The target is an isomerase: MPQILVDYSAELDFDRQGFAKELHPLIAEVIDTEVAACKTVFRPAVEYVLGDGASDEQMVLVEIKILAGRSTEQRAELTRRVLALLGAYVTVPLAYGVEVTELDRATYRFGHLAAR

The starting binder is a nanobody: EVQLVESGGGVVQPGGSLRLSCAASGFTFSNYLMYWYRQAAGIERELIASILRNGKPYYVDSVKGRFTISRDNSENTMYLQMNSLRAEDTGLYYCARLNEEPPEYPPSSRLDRYYWGQGTLVTVSS

Computed backbone of the complex, before any changes:
Amino acid sequence: MPQILVDYSAELDFDRQGFAKELHPLIAEVIDTEVAACKTVFRPAVEYVLGDGASDEQMVLVEIKILAGRSTEQRAELTRRVLALLGAYVTVPLAYGVEVTELDRATYRFGHLAAR
Amino acid sequence: EVQLVESGGGVVQPGGSLRLSCAASGFTFSNYLMYWYRQAAGIERELIASILRNGKPYYVDSVKGRFTISRDNSENTMYLQMNSLRAEDTGLYYCARLNEEPPEYPPSSRLDRYYWGQGTLVTVSS
């Protein structure tokens, strides 16, 4: 069920595959789920504005969507640890953030269309 | 002070086995996800396995089925059992823990954000 969205400056060159491969076990540990349930999508931002527009920082924004029912403490730990992991992957000045969004089980569906 | 000490490396023939250990101190070992990395000559360190606090393992494809990561939280020790060793497994093997404090400044390298041991050398040759 975890759905992870990563908006990043299109010019920013960082190891996105390596980040995701370390991210999924981290999420699985903190919120007691499976790596196999984690899905990460990278979305390059061609145009963005930080603050007053004078910043020369690159940008990465991470949204982690998980089913409701985890404690505030679990969600806070997740954002802290993911922020630390992300900060390891980017070697230039960066504005970055991580948030957790809760999904309502009644309005969330997920499935697979298997290979034949 | 976080300290990680690898041991158990050596020279083996192809098809052989080795068991690596990582002794941890200076932190609450049972609270951390732990990693094994390896570094072949001329190549950047690569992740090969991770293990959750509860002992659940994850592997990269190149070692899956041949390597087994495990931990003993009461002994503050992580292990890597390496079977069916191949020449391409030759390298320096590191245990690692991520620094979970967000950095104030960009690191020069991703690897600067991990605590590392000194490494233990594994040589697979006939």

Nothing here is measured: every structure and every effect on binding is a prediction.

Problem: The starting nanobody is our first reference, the design to beat. Its Y58, in CDR2, rests against target P25 and V35. Is the Y58S variant predicted to lose affinity?

Solution: Yes, a great deal of predicted affinity is lost, and the nanobody can no longer be placed reliably on the target. Serine keeps a hydroxyl but gives up the ring, which probably leaves those two nonpolar residues uncovered. Y58 stays.

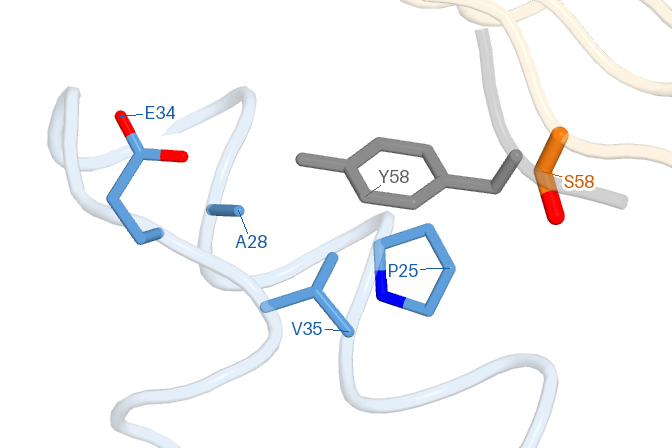
Y58S beside target P25, A28, E34 and V35, with the old side chain gray, the new one orange and target residues blue. Throughout, dashed lines are the polar contacts of just the one model drawn; the text counts only contacts that most of the models share.

Problem: Binder S109, in CDR3, only grazes target A88 and T91. Does the S109N variant retain, exceed or fall short of the reference's predicted binding?

Solution: It exceeds it in the prediction, and this design becomes the reference. N109 merely brushes target T91, so the contacts do not explain the gain.

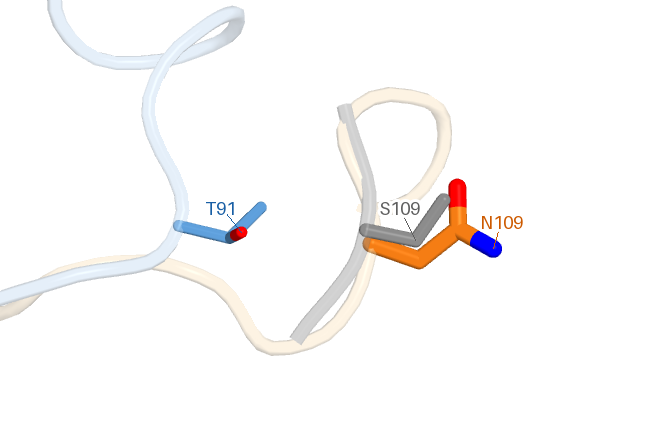
S109N next to target T91.

Problem: In CDR3, binder P102 sits against R80, L83 and A84 on a target helix. Can you tell whether P102Y improves predicted affinity?

Solution: No, predicted affinity drops sharply, and no dependable binding mode emerges. Proline is compact and restricts the backbone, so a bulky tyrosine may both crowd the helix and loosen the loop. We keep P102.

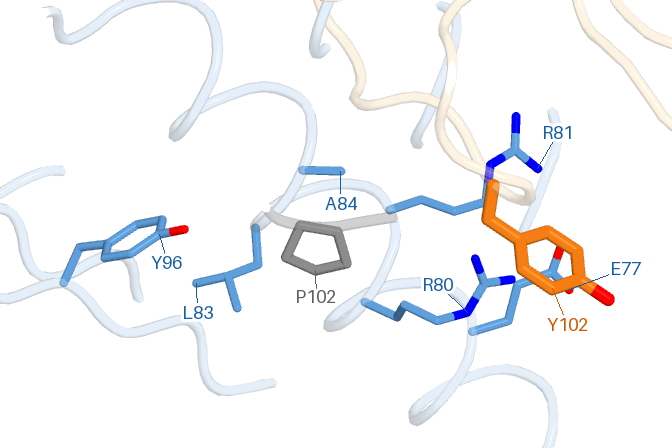
P102Y overlaid on the earlier pose, with target E77, R80, R81, L83, A84 and Y96.

Problem: Binder R53, in CDR2, leans on target E29 and shares a backbone hydrogen bond with it. It also forms salt bridges with target E29 and E77, but lies near the target's positive R81. Would the R53K variant be expected to bind less well than the reference?

Solution: No, it is expected to bind better, and R53K joins S109N in the reference. Lysine keeps the packing and backbone hydrogen bond at E29, while both salt bridges and the close approach to R81 disappear. Elsewhere, binder P103 gains a backbone hydrogen bond to target Y96. That bond and the reduced repulsion may together outweigh the lost ion pairs.

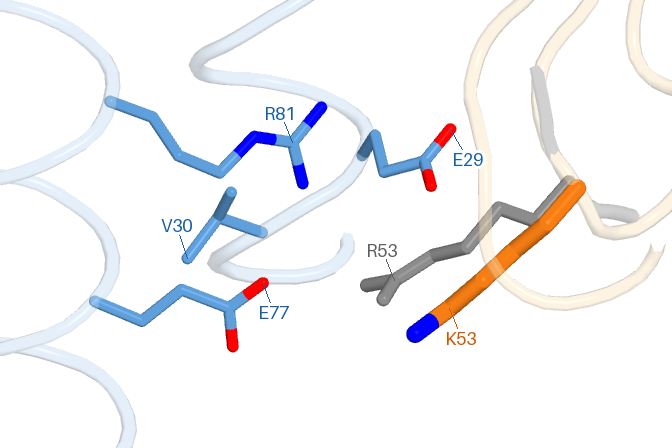
R53K among target E29, V30, E77 and R81.

Problem: Binder S108, in CDR3, makes only glancing contact with target T91. Does S108L impair predicted binding?

Solution: Yes, predicted binding is badly impaired, so serine stays. Leucine still only skims T91, and the hydrogen bond between binder P103 and target Y96 is lost. A greasy side chain with little to bury against may shift the loop.

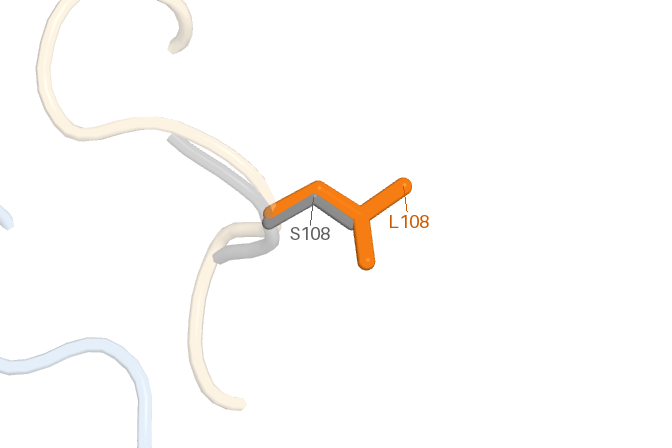
S108L, with no target residue close enough to draw.

Problem: Y58I puts a branched hydrophobic side chain in place of the binder ring that covers target P25 and V35. Does this variant lose computed affinity?

Solution: Yes, computed affinity falls steeply, leaving the nanobody's position uncertain and the reference unchanged. Hydrophobicity alone seems insufficient here, perhaps because isoleucine lacks tyrosine's reach and flat face.

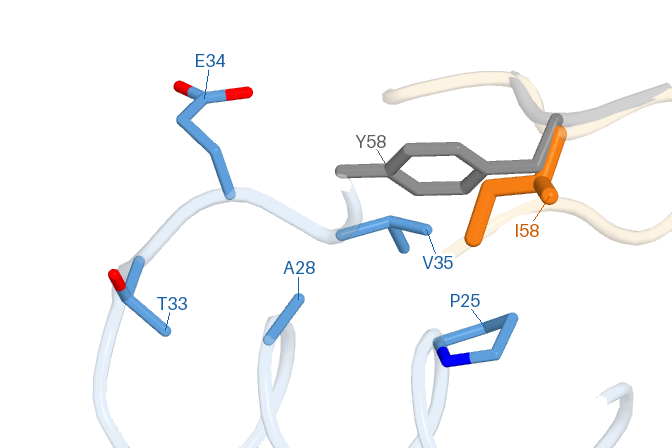
Y58I overlaid on the earlier pose, with target P25, A28, T33, E34 and V35.

Problem: Binder Y114, in CDR3, presses against target E22 and hydrogen bonds to it. Does Y114L match, exceed or fall short of the reference's modelled binding?

Solution: Its modelled binding falls far short, and Y114 is kept. Leucine scarcely reaches target E22 and A88. Binder Y35 and L47 gain contacts, but Y58, P106 and P107 each lose one, and binder E44 approaches the like-charged target D15. Removing a hydrogen bond donor from E22 appears to unsettle the wider interface.

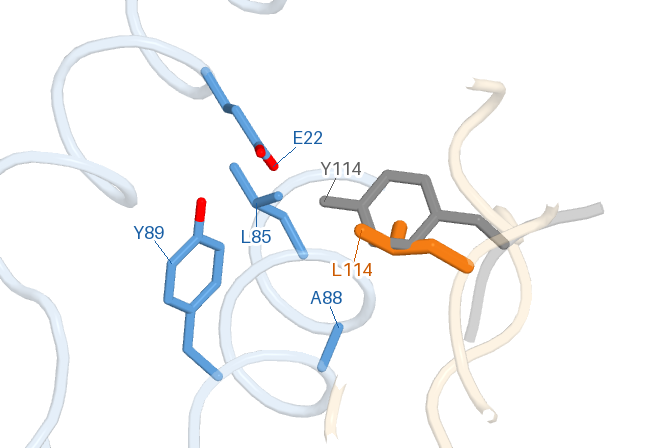
Y114L with target E22, L85, A88 and Y89.

Problem: Binder S50, in CDR2, lightly touches target P25, while binder P103 lies against target G87 and has its backbone bond to target Y96. Would you expect S50F+P103V to improve affinity?

Solution: No, predicted affinity plunges, with no convincing arrangement of the complex, and neither substitution is kept. Phenylalanine may be too large beside P25, or valine may reshape CDR3. This design cannot separate the two effects.

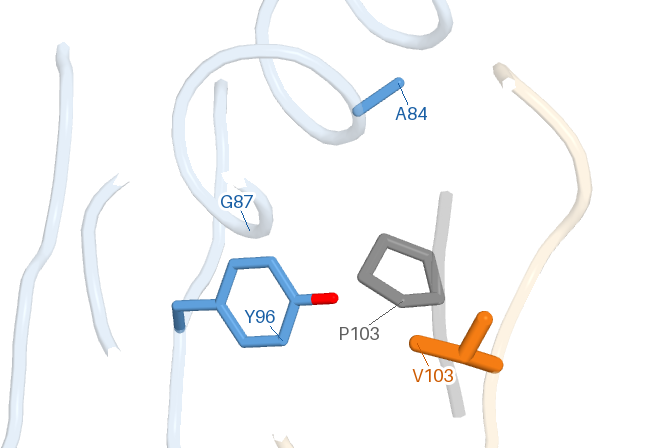
The P103V substitution with target A84, G87 and Y96.

Problem: In the binder's CDR3, P107 rests on target A88 and T91, while L111 has no lasting contact with the target. Would P107S+L111Y be predicted to bind less well than the reference?

Solution: No, it is predicted to bind far better, and both substitutions enter the reference. S107 just brushes target G87 and T91, and Y111 makes no consistent contact. Target A88 now packs against binder Y114 instead of R110, and binder L52 loses target A28. These small shifts do not readily explain so large a gain. The loop may adopt a more favorable shape, but neither substitution can be credited alone.

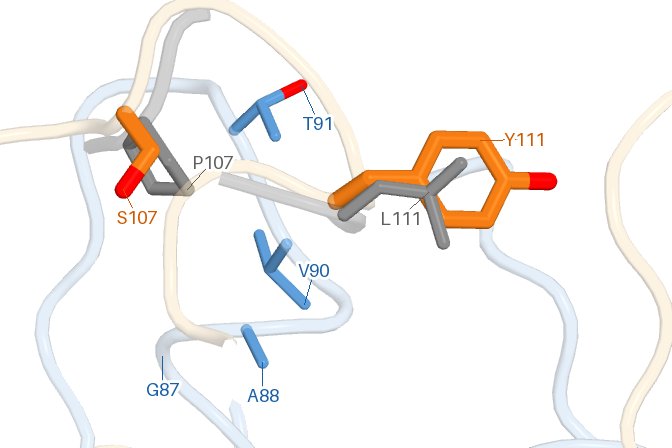
P107S+L111Y with target G87, A88, V90 and T91.

Problem: Binder R110, in CDR3, forms a salt bridge with target E22 and meets target Y89 through both packing and a hydrogen bond. Does R110L impair modelled binding?

Solution: Yes, modelled binding is severely impaired, and no trustworthy pose remains. Leucine can supply neither the charge nor the hydrogen bond, which probably help tie the loop to both target residues. R110 stays.

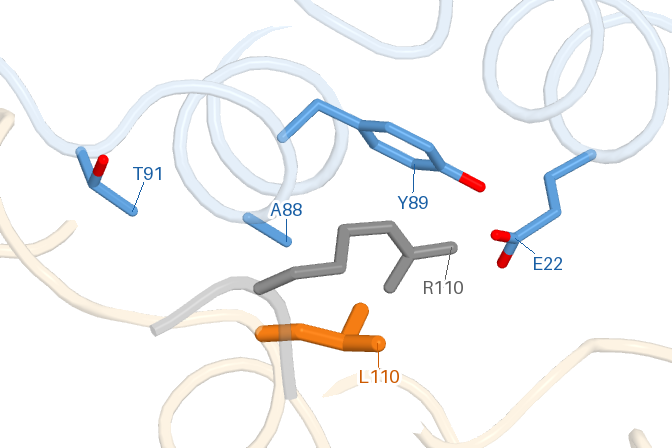
R110L with target E22, A88, Y89 and T91.

Problem: Binder L98, in CDR3, nestles against target L85, and binder P103 contacts target G87 and Y96. Does L98Y+P103W retain, exceed or fall short of the reference's predicted binding?

Solution: It is predicted to fall well short and is set aside. Y98 hydrogen bonds to the backbone of target A84 and L85 and packs against both and A88, while W103 covers target G87 and A88. However, binder Y35 loses its hold on target E22, and binder P102 loses target R80. The larger rings may win local contacts at the expense of the overall fit, though their separate effects are unknown.

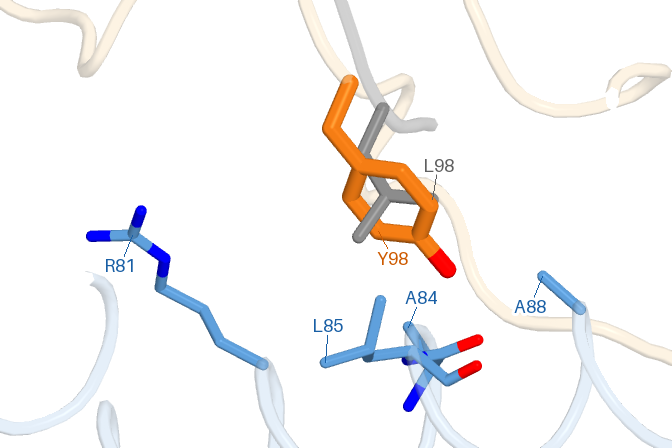
The L98Y substitution with target R81, A84, L85 and A88.

Problem: Binder P102 meets target R80, L83 and A84, while binder P106 lies along the target loop at T91, V92 and P93. Can you say whether P102F+P106F improves computed affinity?

Solution: No, computed affinity drops heavily, and both prolines stay. F106 keeps the same three partners, but F102 holds only L83, even as binder P103 gains packing nearby. Together with P102Y, this suggests that position 102 tolerates aromatic rings poorly, although P106F may also contribute.

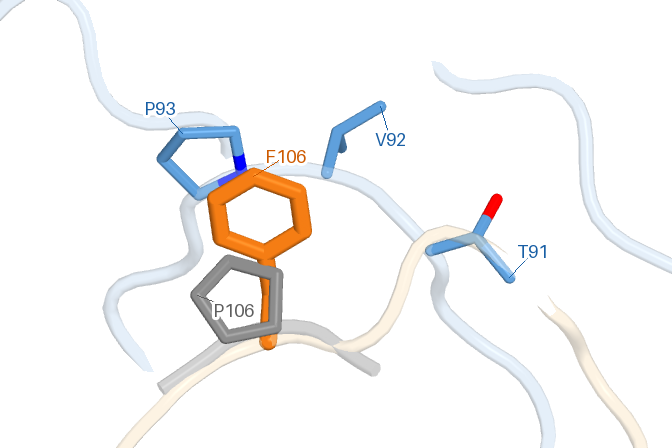
The P106F substitution with target T91, V92 and P93.

Problem: In the binder's CDR2, L52 lies against target P25 and E29, and K56 forms a salt bridge with target E34. Would L52S+K56N be expected to bind less well than the reference?

Solution: No, it is expected to bind about as well, so the reference stands. S52 keeps only E29, and N56 has no stable partner. Binder Y58 picks up target K21, while binder L33 loses target L26. The salt bridge may be worth little, as is common for ion pairs exposed to water.

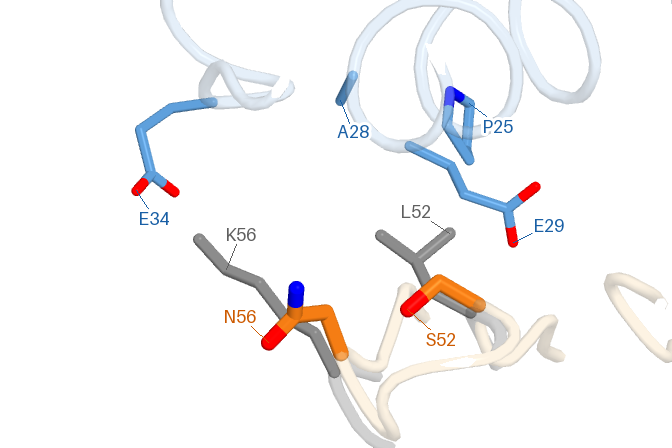
L52S+K56N with target P25, A28, E29 and E34.

Problem: Binder E101, in CDR3, hardly reaches target A84. Would E101L bind less well than the reference in the prediction?

Solution: Yes, it is predicted to bind much less well, and E101 stays. Leucine's contact is just as faint, but its neighbors rearrange: binder E100 loses a backbone hydrogen bond to target R80, and binder P102 leaves target R80 and L83. New packing by binder P103 and L52 apparently fails to compensate. Glutamate may help position this stretch of loop by favoring the solvent.

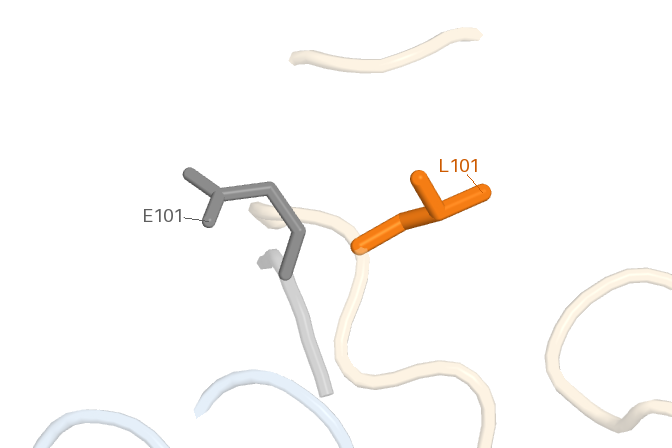
E101L, with no target residue near enough to show.

Problem: Y58K places a long, positively charged side chain where the binder's tyrosine meets target P25 and V35. Does it impair predicted binding?

Solution: Yes, predicted binding suffers greatly, and the complex has no well-defined geometry. Tyrosine stays. Small polar, branched and charged replacements all fare poorly, suggesting that this patch needs the broad ring they all lack.

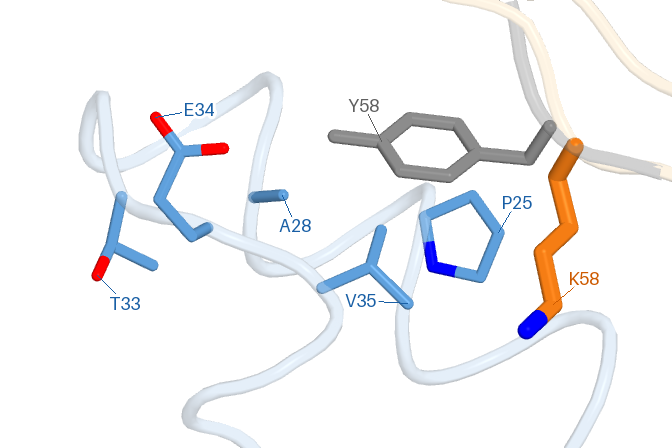
Y58K with target P25, A28, T33, E34 and V35.

Problem: L52V shortens the binder side chain that touches target P25 and E29. Does the variant lose modelled affinity?

Solution: No, modelled affinity is essentially preserved, though without a gain the reference keeps leucine. Valine reaches both of the same partners. As with the design containing L52S, the full length of leucine appears unnecessary.

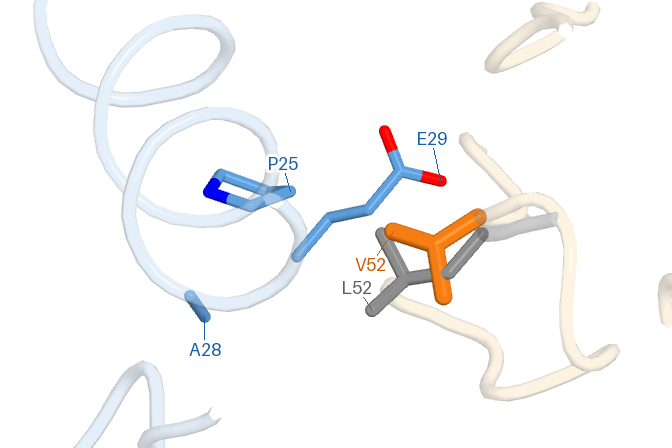
L52V with target P25, A28 and E29.

Problem: Binder S50 now sits against target P25, and binder P103 still engages target G87 and Y96. Does S50K+P103L retain, exceed or fall short of the reference's predicted binding?

Solution: Predicted binding falls far short, with no credible docking, and neither substitution is kept. Like S50F+P103V, this design enlarges a small residue and removes a proline. Crowding, a changed loop shape or both could be responsible.

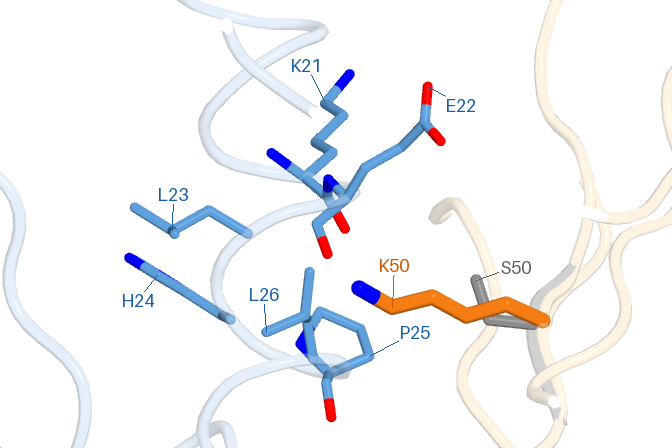
The S50K substitution overlaid on the earlier pose, with target K21, E22, L23, H24, P25 and L26.

The best design overall is S109N+R53K+P107S+L111Y, which has a confidently modelled interface and is predicted to bind far better than the starting nanobody.

Its sequence is: EVQLVESGGGVVQPGGSLRLSCAASGFTFSNYLMYWYRQAAGIERELIASILKNGKPYYVDSVKGRFTISRDNSENTMYLQMNSLRAEDTGLYYCARLNEEPPEYPSSNRYDRYYWGQGTLVTVSS

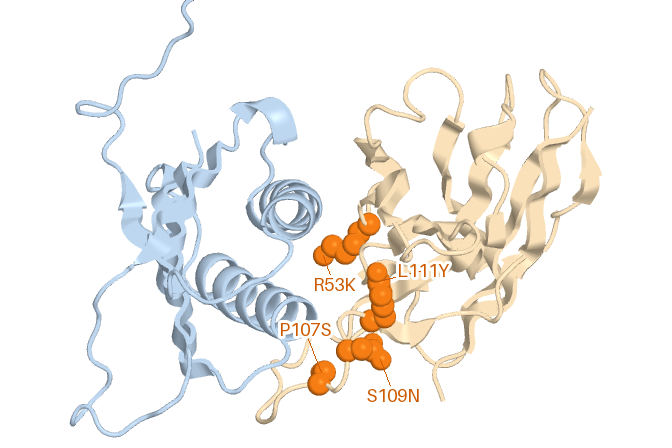
The final complex, with the target pale blue, the binder pale orange and side chains that differ from the start as orange spheres.

What does this target want? The predictions favor polar partners around target E22: a positive charge at binder R110 and hydrogen bonding from Y114, joined by Y35 and Y37, which go untested here. They also favor the tyrosine ring at binder position 58 over target P25 and V35, and lysine rather than arginine at binder position 53, beside target E29.

Along the target's stretch from R80 to Y96, the favored binder presents a hydrophobic L98, an acidic E100 and compact prolines at 102, 103 and 106. Of these, only P102 is tested alone. Nearby, the predictions prefer N109 and the pair S107 and Y111, despite their sparse contacts, while binder positions 52 and 56 appear forgiving.

The predictions argue against leucine at binder positions 101, 108, 110 and 114, against aromatic rings at 102 and, more tentatively, against added bulk at 50, 98, 103 and 106. Above all, they favor keeping the E22 partners, the Y58 ring and the fit of CDR3 intact over adding contacts with larger side chains.